The target was a phage protein of the NinX family, from Comamonadaceae.

Target sequence: MSNKLIALHGAALDKACAFALGWKLHETANPKDAFYLTEGKPVLVDFWKPTQSARQCMRLMLDHSIGTRPIGKTGIWQATIETDTQTFEAKAKRLHEAVCRCFLMHQVAQGKISEDDVLHLN

Starting binder sequence: MPSLEEVLEEVYEQNPGWVVDLLRQASDAGPSSFRSLFDAAKRVLDESGNPEVRRKADEIDEERRRQ

Modelled complex:
Amino acid sequence: MSNKLIALHGAALDKACAFALGWKLHETANPKDAFYLTEGKPVLVDFWKPTQSARQCMRLMLDHSIGTRPIGKTGIWQATIETDTQTFEAKAKRLHEAVCRCFLMHQVAQGKISEDDVLHLN
Amino acid sequence: MPSLEEVLEEVYEQNPGWVVDLLRQASDAGPSSFRSLFDAAKRVLDESGNPEVRRKADEIDEERRRQ
Repeated sequence: MSNKLIALHGAALDKACAFALGWKLHETANPKDAFYLTEGKPVLVDFWKPTQSARQCMRLMLDHSIGTRPIGKTGIWQATIETDTQTFEAKAKRLHEAVCRCFLMHQVAQGKISEDDVLHLN
Repeated sequence: MPSLEEVLEEVYEQNPGWVVDLLRQASDAGPSSFRSLFDAAKRVLDESGNPEVRRKADEIDEERRRQ
């Protein structure tokens, strides 16, 4: 996995997670009106912030079986996805970023989105 | 780039409820937020042949005006 994926944070990481969920972006002349079409309902781009929203981060954790733990007394969080064959881990000072990065790593490994597609989002 | 109303008309053809959901999201952001999106979604829904959809759009508009 490239250094650029591990360095994603904030809005860029939020957007990458939406694409990793398979959501399709619909843009308009005013970028503030952009939204994702999901399987369940549309979601405004401005409302999708799993790196900040506890509810949205928890949804990712529950839907994708993402565990979290603090790493000793370092102030760093680790997020983990364990499959039958592999373990995916990501670290960040912010818990929500660790979760979102771990999720993104897993989705890239699963072929749900390519690393190149994620990097071309920005 | 298609206009906002053109995009929303296309979304409506897939699922009218999705345009209602966007209207609600725009309303929930506050009375001054997403005014272009709200107005465009409301126009698309006002032209619906489905009275239930029109009624829901009117309810959301009324609730927003009371804030």

All structures and effects on binding were computed, and none was measured experimentally.

## Variant 1: A26->L

Under A26->L, predicted binding was worse than for the starting design, which served as the initial template. Binder A26, in helix 2, only grazed target L44. The leucine variant had no reliably modelled complex, so crowding by the larger side chain was only a possible explanation.

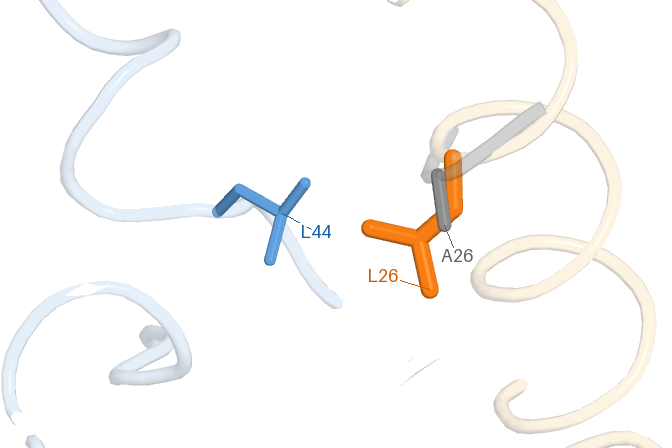
A26->L near target L44, overlaid on the earlier pose, with the old side chain gray, the new one orange and target residues blue. In every panel, a dashed line is a polar contact in that particular model; the description keeps to bonds found in a majority of the models.

## Variant 2: V11->D

The V11->D variant was predicted to bind less well than the template. Binder V11, in helix 1, had rested against target F35. No dependable pose emerged with aspartate, whose charge would probably be costly to bury against an aromatic ring.

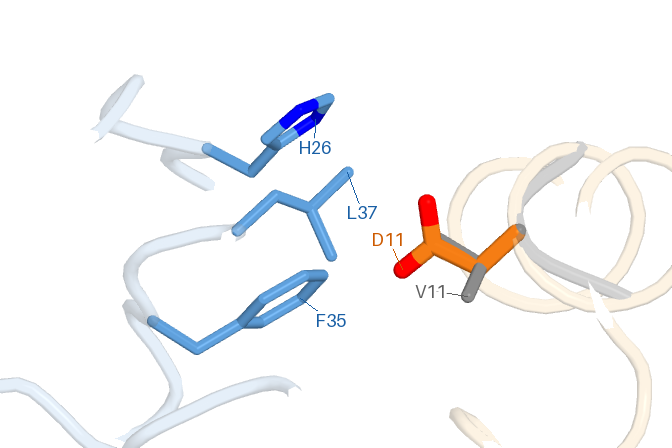
V11->D overlaid on the earlier pose, with target H26, F35 and L37.

## Variant 3: L4->F

Relative to the template, L4->F gave weaker computed binding. Binder L4, early in helix 1, had lain against target T28 and D33. The variant could not be placed with confidence, and the rigid ring may have fitted this site less well than leucine.

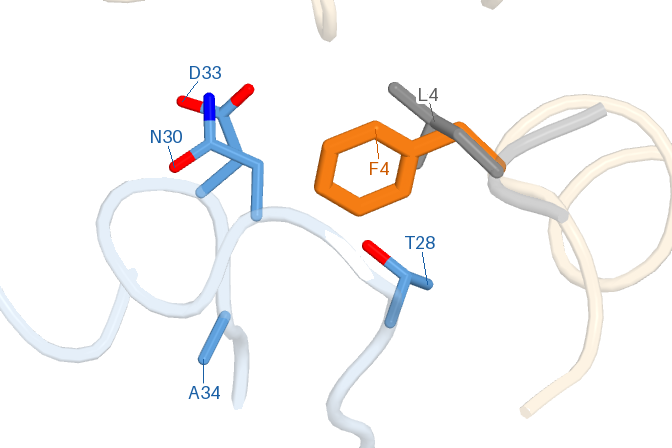
L4->F with target T28, N30, D33 and A34.

## Variant 4: D21->W

D21->W in the binder weakened predicted binding. The helix 2 aspartate had contacted target P42. Although aromatic rings often stack on proline, the tryptophan variant yielded no trustworthy pose, and the cause remained unclear.

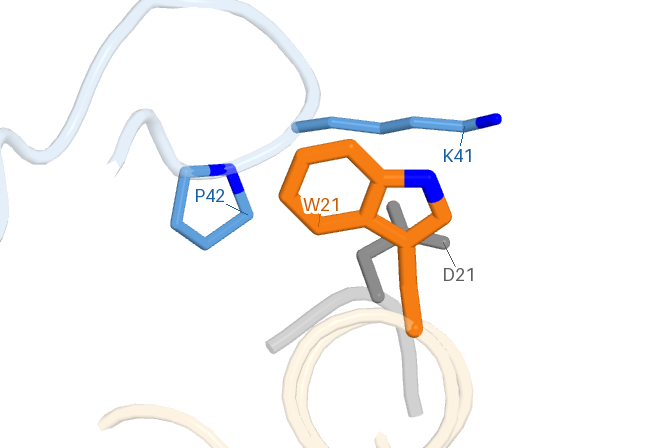
D21->W with target K41 and P42.

## Variant 5: V7->Y

Variant V7->Y showed a loss in predicted affinity. Binder V7, in helix 1, had sat against target T28 and F35. The modelled complex became uncertain, possibly because tyrosine was too large for that space.

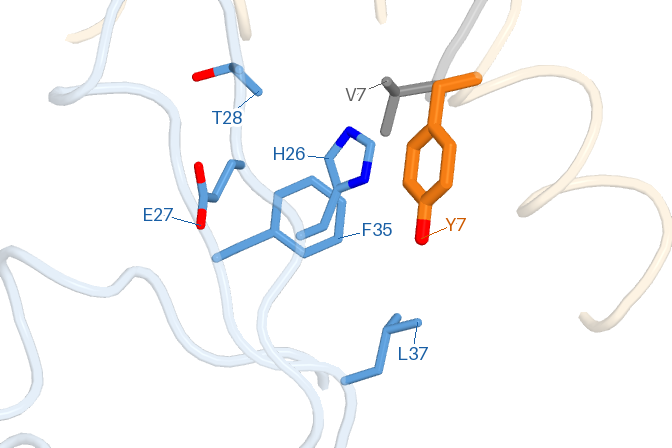
V7->Y with target H26, E27, T28, F35 and L37.

## Variant 6: F34->H

With F34->H, modelled binding came out stronger than for the template. Binder F34, in the loop before helix 3, had touched target L44 and D46. Histidine kept those contacts and added hydrogen bonds to target D33 and D46, while binder L22 lost contact with target L44. A ring able to donate hydrogen bonds probably suited these acidic neighbours better. This variant became the template.

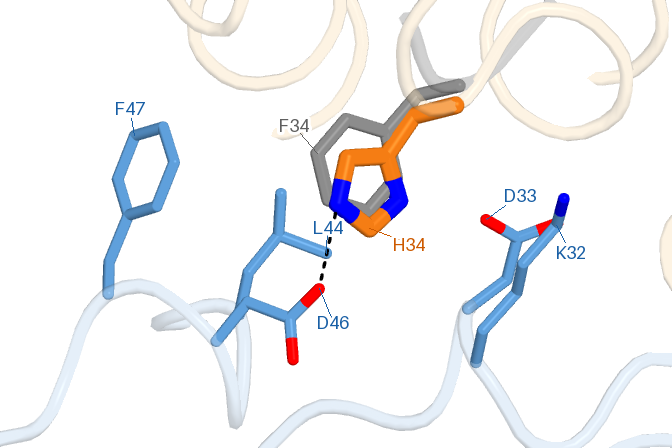
F34->H with target K32, D33, L44, D46 and F47.

## Variant 7: L22->P

Under L22->P, predicted binding was far worse. Binder L22 had supplied nonpolar contact with target F35 and P42, and no credible pose remained without it. Proline lacks a backbone amide hydrogen and probably distorted helix 2, besides removing the leucine's surface.

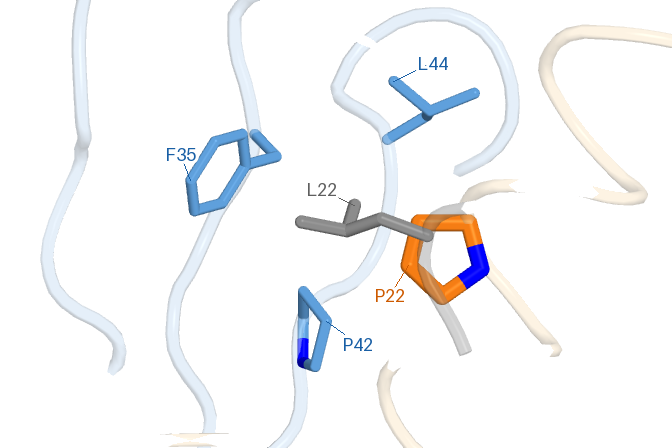
L22->P with target F35, P42 and L44.

## Variant 8: W18->N/S36->R

The W18->N/S36->R variant was expected to bind better than the template. In binder helix 2, asparagine kept the tryptophan's contacts with target L37 and P42 but lost its hydrogen bond to the target G40 backbone. In helix 3, serine had scarcely reached target N30 and D33, whereas arginine hydrogen-bonded to N30 and formed a salt bridge with D33.

Elsewhere, binder L8, V11 and D21 gained contacts with target F35, L37 and K41, respectively. Target D33 lost its hydrogen bond to binder H34 and its contact with binder L37. The new charge pair was a plausible benefit, but this comparison could not separate the substitutions. Both entered the template.

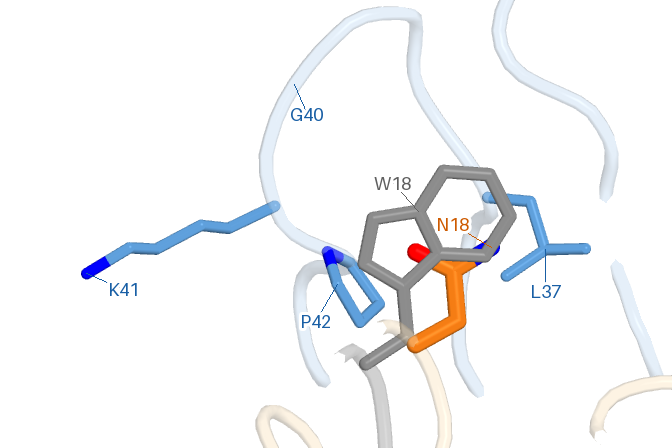
W18->N with target L37, G40, K41 and P42.

## Variant 9: A29->T

Compared with the template, A29->T lowered computed affinity. Alanine and threonine both met target F47 from binder helix 2, so the contacts did not explain the decline. Threonine's lower helix propensity may have contributed.

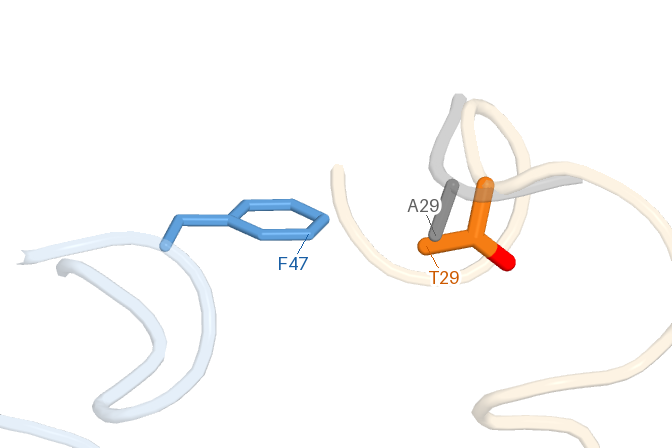
A29->T with target F47.

## Variant 10: V11->S/D21->I

V11->S/D21->I greatly weakened predicted binding. Binder V11 had contacted target F35 and L37, and binder D21 had contacted target K41 and P42. The variant had no reliable pose. A hydroxyl facing nonpolar residues, or the loss of a negative charge beside a lysine, could each have been responsible.

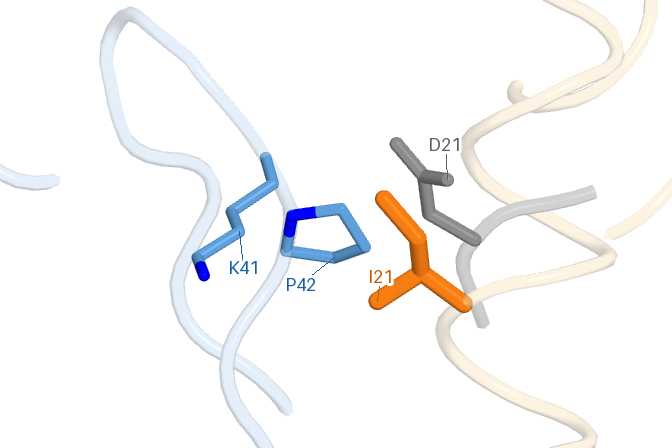
D21->I with target K41 and P42.

## Variant 11: V11->A

Variant V11->A showed a gain in predicted affinity. Alanine retained the valine's contacts with target F35 and L37, so the gain was not traceable to a new interaction. Being small, nonpolar and helix-favoring, it may have let binder helix 1 settle more easily against the target strand. It was carried into the template.

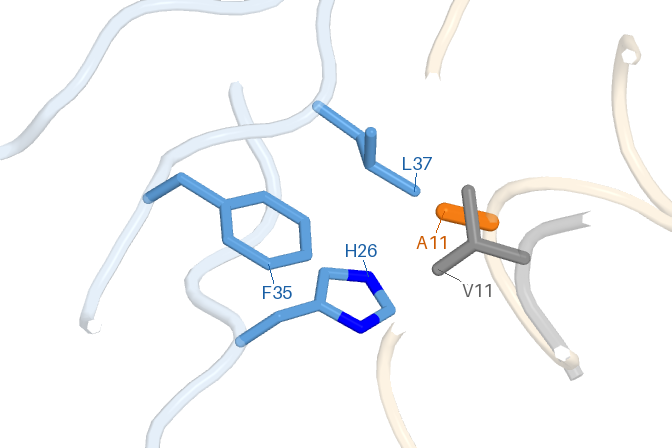
V11->A with target H26, F35 and L37.

## Variant 12: V7->T/A11->S

With V7->T/A11->S, modelled binding came out far weaker than for the template. Binder V7 had touched target T28 and F35, and binder A11 had touched target F35 and L37. The variant could not be positioned with any certainty. Serine at binder position 11 had now featured in both this decline and variant 10, suggesting that polarity there was unfavorable, although it was never tested alone.

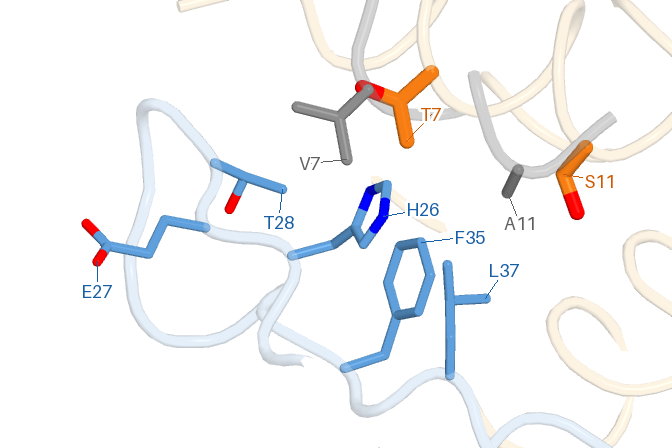
V7->T/A11->S with target H26, E27, T28, F35 and L37.

## Variant 13: R36->I

Under R36->I, predicted binding was much worse. Binder R36 had contacted target N30 and formed a salt bridge with target D33, whereas isoleucine hardly reached either. Target D33 gained hydrogen bonds to binder H34 and the backbone of binder L37, but lost contact with binder L4. The new bonds apparently did not compensate, which supported a major role for the long, positively charged side chain.

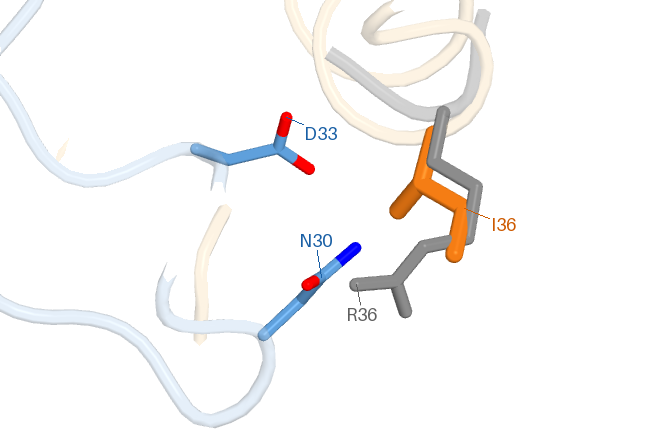
R36->I with target N30 and D33.

## Variant 14: Q25->W/S33->W

The Q25->W/S33->W variant was predicted to bind far less well. Binder Q25, in helix 2, had hydrogen-bonded to the backbone of target P42 and L44 and lain against L44 and F47. Binder S33, in a loop, had only brushed target K32. In the variant the pose shifted, with binder W25 against target K41 and P42, and binder W33 against target P42 and L44.

Binder P2 gained a backbone hydrogen bond to target A29, but binder L8 and A11 lost their contacts with target F35, and A11 also left target L37. Either the missing glutamine bonds or the added bulk could have caused the shift.

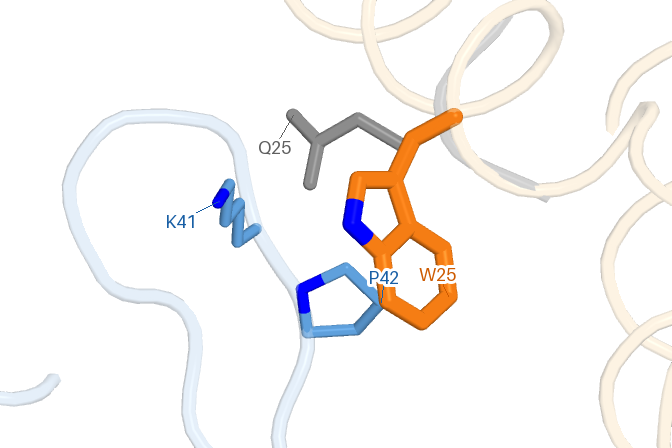
Q25->W with target K41 and P42, with the old binder overlaid on the new pose.

## Variant 15: V7->N

Relative to the template, V7->N improved computed binding. Binder V7 had contacted target T28 and F35. Asparagine kept F35, exchanged T28 for H26 and hydrogen-bonded to the backbone of target E27. Binder Q14 also gained a hydrogen bond to the target T38 backbone. Binder L4 and N18 lost contact with target T28 and L37, respectively, and binder H34 lost a hydrogen bond to the target K32 backbone.

Given the earlier results with tyrosine and threonine, the reach and geometry of the amide probably mattered more than polarity alone. This variant became the template.

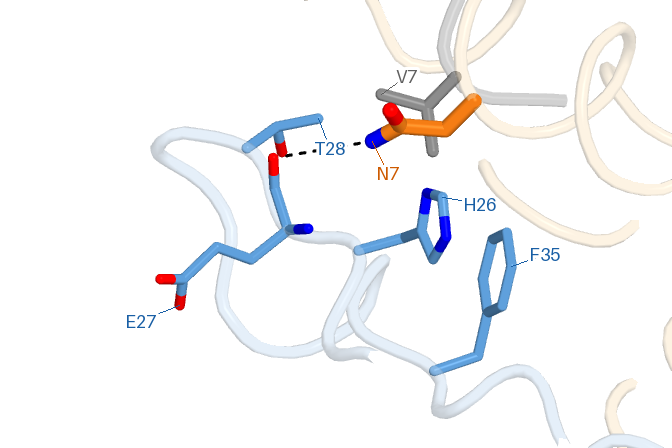
V7->N with target H26, E27, T28 and F35.

## Variant 16: N18->W

N18->W in the binder weakened predicted binding. Asparagine had touched only target P42, while the restored tryptophan also reached target L37 and hydrogen-bonded to the G40 backbone. However, binder A11 lost contact with target F35, binder R36 lost contact with target N30, and binder Q14 lost its bond to target T38. The large ring may have gained local contact at the expense of the wider fit.

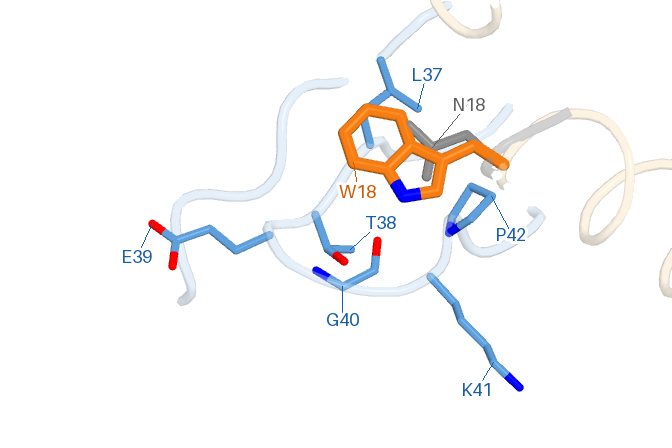
N18->W with target L37, T38, E39, G40, K41 and P42.

## Final design and target preferences

Variant 15 was the best design overall, carrying V7->N/V11->A/W18->N/F34->H/S36->R. Its interface was modelled with confidence, and its predicted binding was far better than that of the starting design.

Final binder sequence: MPSLEENLEEAYEQNPGNVVDLLRQASDAGPSSHRRLFDAAKRVLDESGNPEVRRKADEIDEERRRQ

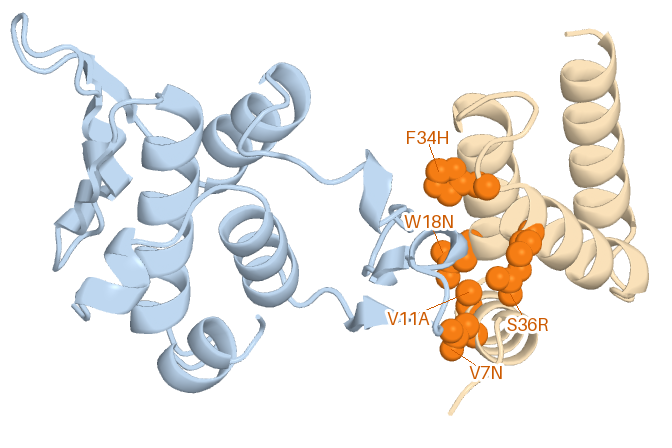
The final complex, with the target pale blue, the binder pale orange and side chains that differ from the start as orange spheres.

The predictions favored compact nonpolar side chains against the target surface formed by F35, L37, P42, L44 and F47. Binder L8, A11, L22, A29 and L37 covered this surface, with alanine preferred at positions 11 and 29. Around it, the models favored polar groups matched to specific partners. Binder N7, Q14 and Q25 bonded to the target backbone, binder H34 bonded to target D46, and binder R36 paired with target D33. Asparagine was preferred to tryptophan at binder position 18.

The predictions argued against added bulk at binder positions 4, 7, 21 and 26, a negative charge at 11, proline at 22 and loss of the arginine at 36. Serine at 11 and tryptophan at 25 or 33 also appeared unfavorable, but only in combined substitutions.